Client: What surface does this nanobody cover on its target, the EngB-type G domain of the Arabidopsis thaliana GTP-binding protein At2g22870?

Target: DRPEIAILGRSNVGKSSLINCLVRKKEVALTSKKPGKTQLINHFLVNKSWYIVDLPGYGFAKVSDAAKTDWSAFTKGYFLNRDSLVCVLLLIDASVPPQKIDLDCANWLGRNNVPMTFVFTKCDKMKATKGKRPDENIKAFQQIIRENFKVHPPWILTSSVSGLGRDELLLHMSQLRNY

Starting nanobody: EVQLLESGGGEVQPGGSLRLSCAASGFTFSSSLMSWYRQAPGKQREWVSEIDKYGITLYAESVKGRFTISRDNAKNTLYLQMSSLRAEDTAVYYCAKAVWWIIRNPELHWGQGTLVTVKP

Backbone model:
């Protein structure tokens, strides 16, 4: 099987926009292997060489506990058992302060030795209604993460609005598939 | 081959300052996460500071406000400006580069170290 790079993040983090930005050229629509039930995993073939795996988002406040439980167990099973998984791109919204659910997700991935790269989204915004400047939010997030990791995971700054970080992210992913 | 060569260590009085340098070669310095670590006699090596390719800096609480990490991408050199030095800062200081190619078990390339001694 080809290498897989999974994309994960909180609802409304900009995951769909990032995926569209990464695969805009054309592409191949791939379907989940899990027909018939609530959660589907989309695979996007990139450069005929590897897959982007679009995982369901987390942290939607209006979803019932049962739905969150199903998503969490399924997604955790994927991370722990998928041999072709090379890395998780954990998307973090830089326009808002560090969110506990994002930190919990990062820590869970780290505890289970699931490789990850932080992708900070919305880095073109100077302020959000509830947030600080993106550079301050990123620094705060990274300082907290540093406390829990022996080696700090890599990170990339992106903006789907300006295209910031697109080429850098593609290069990063191509380097990961060669490991 | 990755090479990291630290310099600038020495003896200093409490309250003094030193500037450490790390000359790097064998990799694309400008795109790498670079760090300083230190190891006091009889203790585990501990993280001190890091700087990413965007210039975002992080510091251990014990050195925040006293140490400043910087990089010069044109000279492939990492720096650590240390001020207000204390006896507990006595250690061998190491330059380090993260190796991201080994995702399940991230590793660091280390320099040889440079000794900083803050006299009692």
């Amino acid at each position: 099987d080809r290498p897989e790079i999974a994309i994960l993040g909180r609802s409304n983090v900009g995951k769909s926009s990032l995926i569209n930005c990464l695969v805009r050229k054309k592409e191949v629509a791939l379907t989940s292997k899990k027909p018939g039930k609530t959660q589907l995993i989309n695979h996007f073939l990139v450069n005929k060489s590897w897959y982007i795996v679009d995982l369901p988002g987390y942290g939607f406040a209006k979803v019932s506990d049962a739905a969150k439980t199903d998503w969490s167990a399924f997604t955790k099973g994927y991370f722990l058992n998928r041999d072709s998984l090379v890395c998780v791109l954990l998307l973090i919204d830089a326009s808002v302060p560090p969110q506990k659910i994002d930190l919990d997700c990062a820590n869970w991935l780290g505890r289970n030795n699931v490789p990850m790269t932080f992708v900070f989204t919305k880095c073109d915004k100077m302020k959000a209604t509830k947030g600080k400047r993106p550079d301050e939010n990123i620094k705060a997030f990274q300082q907290i993460i540093r406390e829990n990791f022996k080696v700090h995971p890599p990170w990339i700054l992106t903006s789907s609005v300006s295209g910031l970080g697109r080429d850098e992210l593609l290069l990063h992913m191509s380097q990961l598939r060669n490991y | 081959e990755v090479q990291l060569l630290e310099s600038g260590g020495g003896e200093v009085q409490p309250g003094g300052s030193l500037r450490l340098s790390c000359a790097a070669s064998g990799f694309t310095f400008s795109s790498s996460l670079m760090s300083w670590y230190r190891q006091a006699p009889g203790k585990q090596r501990e993280w001190v500071s890091e700087i990413d390719k965007y210039g975002i800096t992080l510091y251990a609480e014990s050195v925040k406000g006293r140490f400043t990490i910087s990089r010069d991408n044109a000279k492939n050199t990492l720096y650590l400006q240390m001020s207000s030095l204390r006896a507990e800062d006595t250690a061998v200081y190491y330059c380090a580069k993260a190796v991201w190619w080994i995702i399940r078990n991230p590793e660091l390339h280390w320099g040889q170290g440079t000794l900083v001694t803050v006299k009692p």

Consultant: It covers a strand, the loop leading into it, and neighbouring helices and loops. The structures and binding effects here may be plausible, but they are computed, not measured. Numbering runs sequentially along each chain, without an antibody scheme. Each variant mutates the template, meaning the best binder so far.

Client: Do Y54M, T57Q and W101Y make the association less stable?

Consultant: Yes, it is predicted to be far less stable. In the template's CDR2, Y54 lies against target W155, I156 and L157 and hydrogen-bonds to E168 and the L157 backbone. Binder T57 grazes target K139, and W101 in CDR3 rests on target Q175. The variant has no reliable pose. Losing tyrosine's ring and hydroxyl may matter, but the mutations cannot be separated.

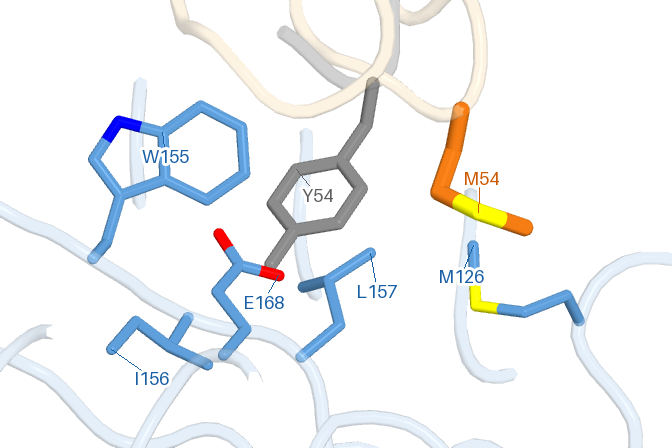
Y54M, with the old side chain gray, the new one orange, and target residues including W155, L157 and E168 blue. In every panel, a dashed line is a polar contact in that particular model; the discussion ignores those that don't recur across predictions.

Client: Label the L58S, W100F, I103M variant as gain, loss or neutral for binding.

Consultant: A large predicted loss. Template L58 in CDR2 covers target Q142 and Q143. In CDR3, W100 lies on target P153 and P154, and I103 meets target V86, P115, L176 and Y179. Smaller or more flexible replacements might loosen this packing, though the variant cannot be placed with confidence.

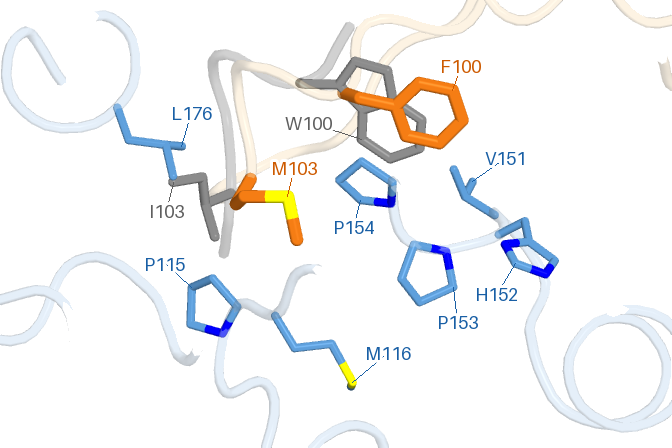
W100F and I103M beside target P115, P153, P154 and L176.

Client: Is the D52M, Y59K, W101F variant a poorer binder than the template?

Consultant: Yes, it is expected to be poorer. In CDR2, M52 touches target H152 and W155 but lacks aspartate's hydrogen bond to W155, and binder Y54 loses its bond to target L157. K59 keeps the backbone bond to target Q143, while F101 shifts from target Q175 to Y179. The missing hydrogen bonds are a plausible cause.

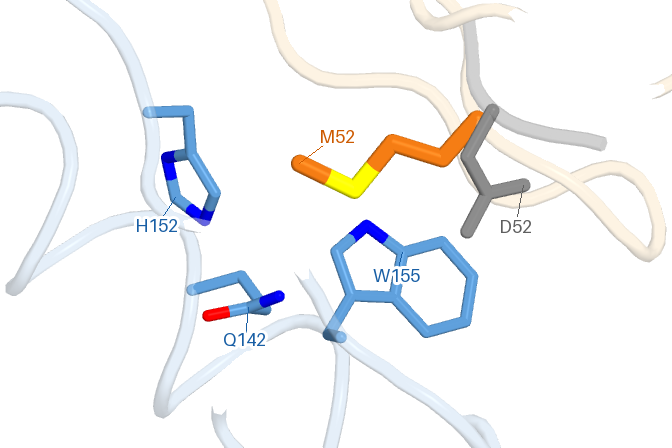
D52M beside target Q142, H152 and W155.

Client: Help me understand how I103G affects recognition of the target.

Consultant: Predicted recognition improves, and this becomes the template. Glycine only skims the patch around target V86, P115 and Y179 that isoleucine occupies, but neighbouring binder I102 gains target I5, C87 and H172. Removing a branched side chain may let CDR3 settle better, despite some packing lost by binder Y54, R104 and L108.

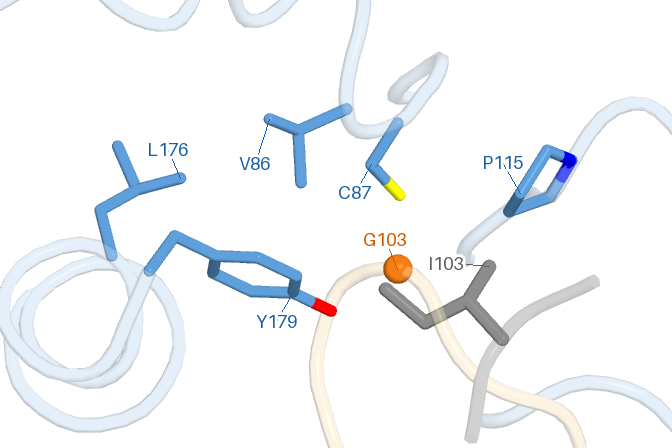
I103G among target V86, C87, P115, L176 and Y179.

Client: Do E50H and Y54K weaken or strengthen binding?

Consultant: They weaken predicted binding greatly, leaving no dependable pose. The template's E50 in CDR2 forms a salt bridge with target R146, while Y54 contacts target L157 and E168. Histidine removes the negative charge and lysine the aromatic ring, so either or both could be responsible.

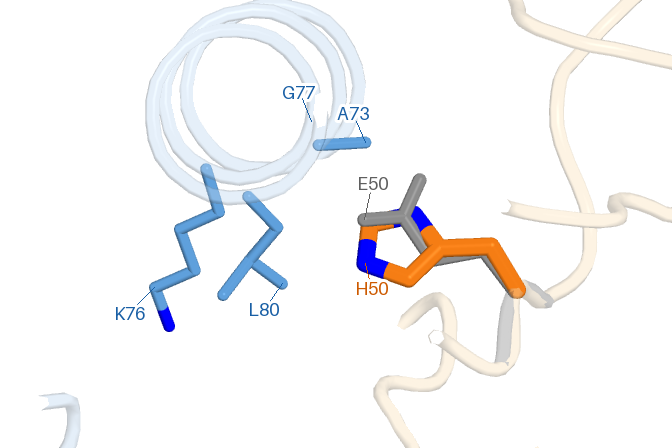
E50H, with the old binder laid onto the new pose, near target A73, K76, G77 and L80.

Client: Is W101N an upgrade over the template?

Consultant: Yes, a predicted upgrade, and it carries forward. Asparagine gives up most of tryptophan's contact with target Q175. Meanwhile, binder W100 gains packing on target P153 and a hydrogen bond to the H152 backbone, and framework Y37 bonds to the target's K150 backbone. The benefit therefore looks indirect.

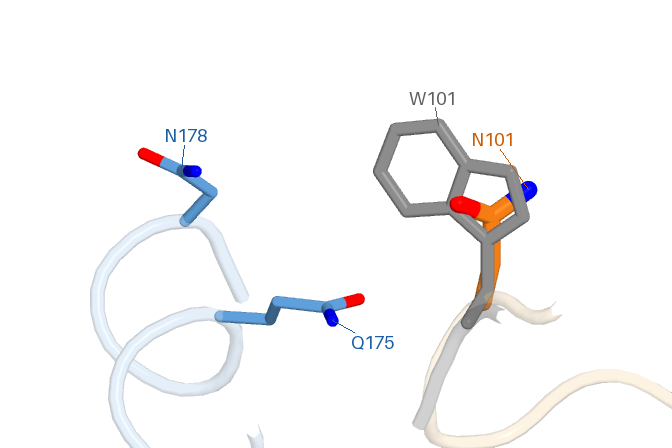
W101N beside target Q175 and N178.

Client: Does I102G make the association less stable?

Consultant: No, computed stability is about the same, so the template stays. Its I102 in CDR3 contacts target I5, C87, H172, Q175 and L176, with backbone bonds to Q175 and Y179. Glycine merely brushes the surface. New contacts may compensate, including binder Y54 against target I156 and binder R104 bonding to the target's L85 backbone.

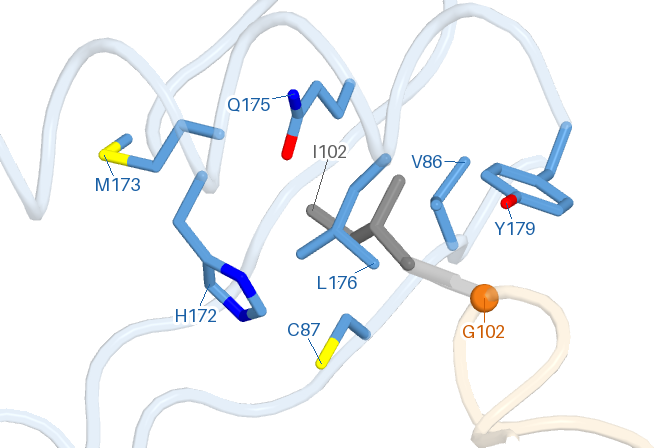
I102G among target C87, H172, Q175, L176 and Y179.

Client: Is K53R with I102G and N105Q a gain, a loss or neutral?

Consultant: A predicted loss. R53 in CDR2 keeps the salt bridge to target E168 and adds a bond to the W155 backbone. However, G102 sheds isoleucine's packing, and binder W100 loses its hold on target H152 and P153. Q105, like asparagine, scarcely reaches target P115. A less well seated CDR3 may outweigh the added bond.

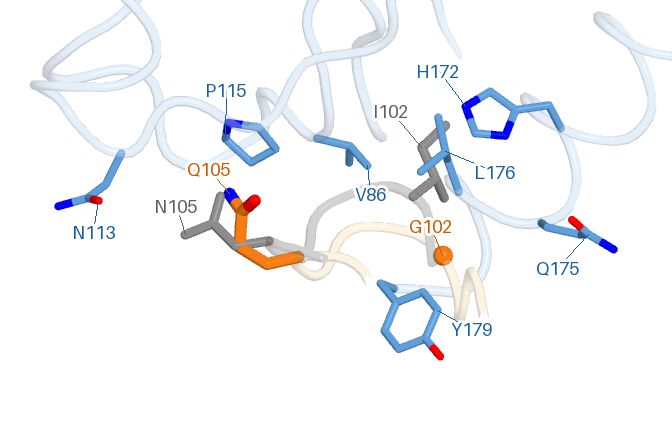
I102G and N105Q near target N113, P115, Q175, L176 and Y179.

Client: Is the K53R, W100Y, I102G variant a poorer binder?

Consultant: No, it is modelled as a better one and becomes the template. R53 again reaches target E168 and the W155 backbone, and G102 again makes little contact. Y100 preserves the bond to the target's H152 backbone and the packing on P153 and P154, as aromatic rings often do against prolines. This differs from the previous variant at both 100 and 105, so tyrosine cannot take sole credit.

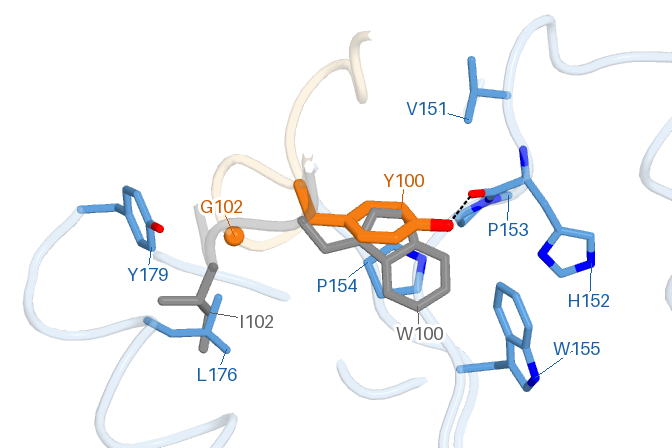
I102G and W100Y near target H152, P153, P154, L176 and Y179.

Client: What do R53K and N101R do to recognition?

Consultant: Predicted recognition suffers. K53 retains the salt bridge to target E168 but loses the W155 backbone bond, while R101 lies against target Y179, which asparagine hardly reaches. Arginine's broad guanidinium group at 53 may serve both partners better than lysine's amine, though this pair does not isolate it.

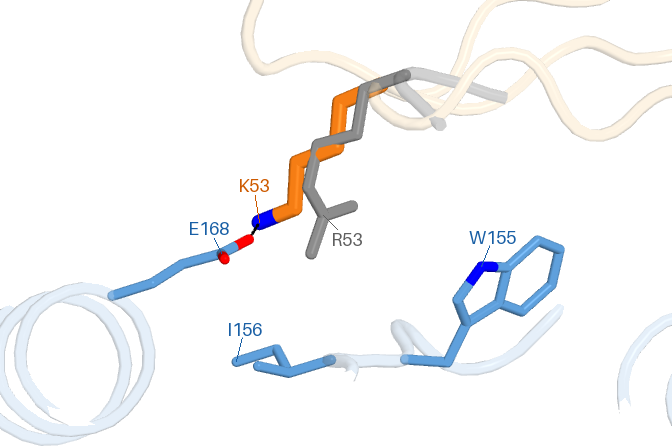
R53K beside target W155, I156 and E168.

Client: Do Y100W, N101R and R104W weaken or strengthen binding?

Consultant: Neither; predicted binding is steady, and the template stays. W100 keeps tyrosine's contacts and adds target W155 and Y179, while R101 only grazes Y179. In CDR3, W104 extends arginine's contact with target P115 to N113, V114 and H152. Binder P106 and L108 leave target V151, however, and binder E61 nears the like-charged target E147, possibly cancelling the gains.

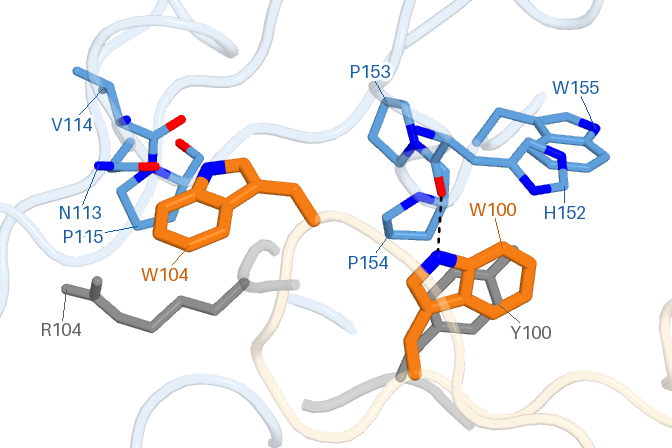
Y100W and R104W near target N113, V114, P115, H152 and W155.

Client: Is N101R with G103A an upgrade?

Consultant: Yes, the prediction is an upgrade, and both carry forward. R101 rests on target Y179, A103 fits against target C87, P115 and M116 where glycine makes little contact, and binder Y100 gains target W155. A methyl group may fill this space without isoleucine's bulk, although alanine is never tested alone.

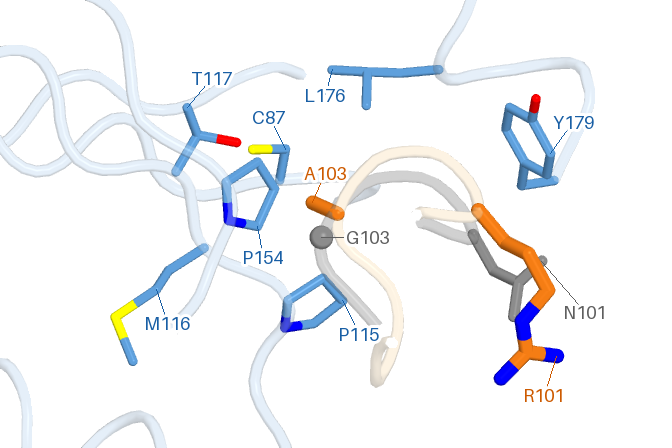
G103A and N101R near target C87, P115, M116 and Y179.

Client: Does Y59N destabilise the association?

Consultant: No, modelled stability is about the same, and the template keeps Y59. This CDR2 position bonds to target Q143 through its backbone, which tyrosine, asparagine and the earlier lysine all supply.

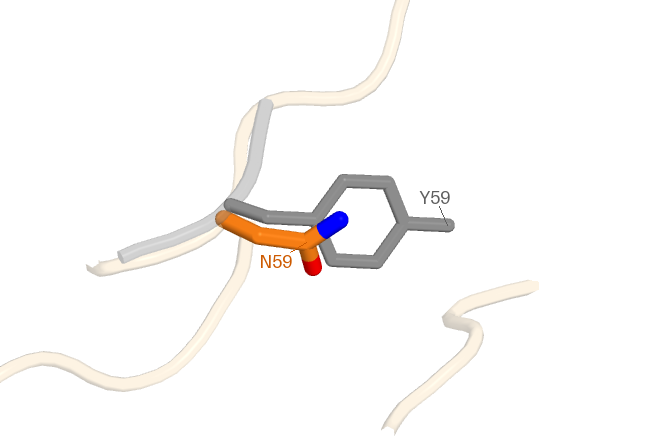
Y59N, with no target residue close enough to be drawn.

Client: How would you label L33Q, A98V and A103G together: gain, loss or neutral?

Consultant: A large predicted loss. Q33 in CDR1 keeps leucine's contact with target W155 and bonds to the H152 backbone, while binder Y100 loses its own bond there. V98 in CDR3 presses closer to target V151, and G103 trades alanine's packing for a backbone bond to target V86. Binder R53 also loses its bond to target W155. Since earlier templates tolerate G103, I suspect the other mutations or the combination.

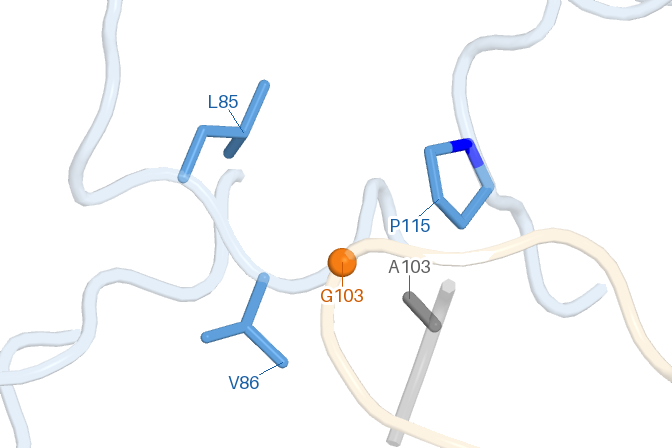
A103G, with the old binder laid onto the new pose, near target L85, V86 and P115.

Client: Which design is best overall?

Consultant: The template carrying K53R, W100Y, W101R, I102G and I103A relative to the start. Its predicted binding is far better, and its interface is modelled with confidence.

Its sequence: EVQLLESGGGEVQPGGSLRLSCAASGFTFSSSLMSWYRQAPGKQREWVSEIDRYGITLYAESVKGRFTISRDNAKNTLYLQMSSLRAEDTAVYYCAKAVYRGARNPELHWGQGTLVTVKP

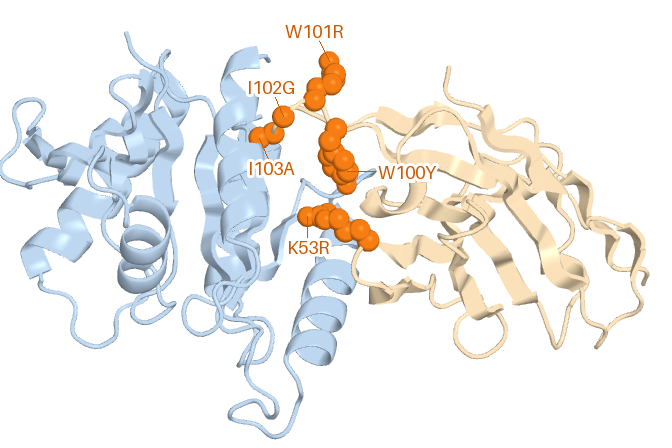
The whole final complex, with the target pale blue, the binder pale orange, and side chains that differ from the start as orange spheres.

Client: What does this target want from a binder?

Consultant: The predictions favor a CDR2 that matches charges and supplies hydrogen bonds: acidic E50 for target R146, D52 for target W155, R53 for target E168 and the W155 backbone, and aromatic Y54 for target L157 and E168. Nonpolar L33 and L58 cover target W155 and the Q142 helix, respectively.

In CDR3, they favor an aromatic hydrogen-bond donor at 100, against target H152 to P154, and a small residue at 103, near target P115. Position 101 does better with asparagine than tryptophan and accepts arginine alongside A103, while 59 and 102 tolerate smaller side chains.

They argue against isoleucine at 103 and, less certainly because those mutations come in groups, against removing CDR2's acids or Y54, or making 33 polar while enlarging 98.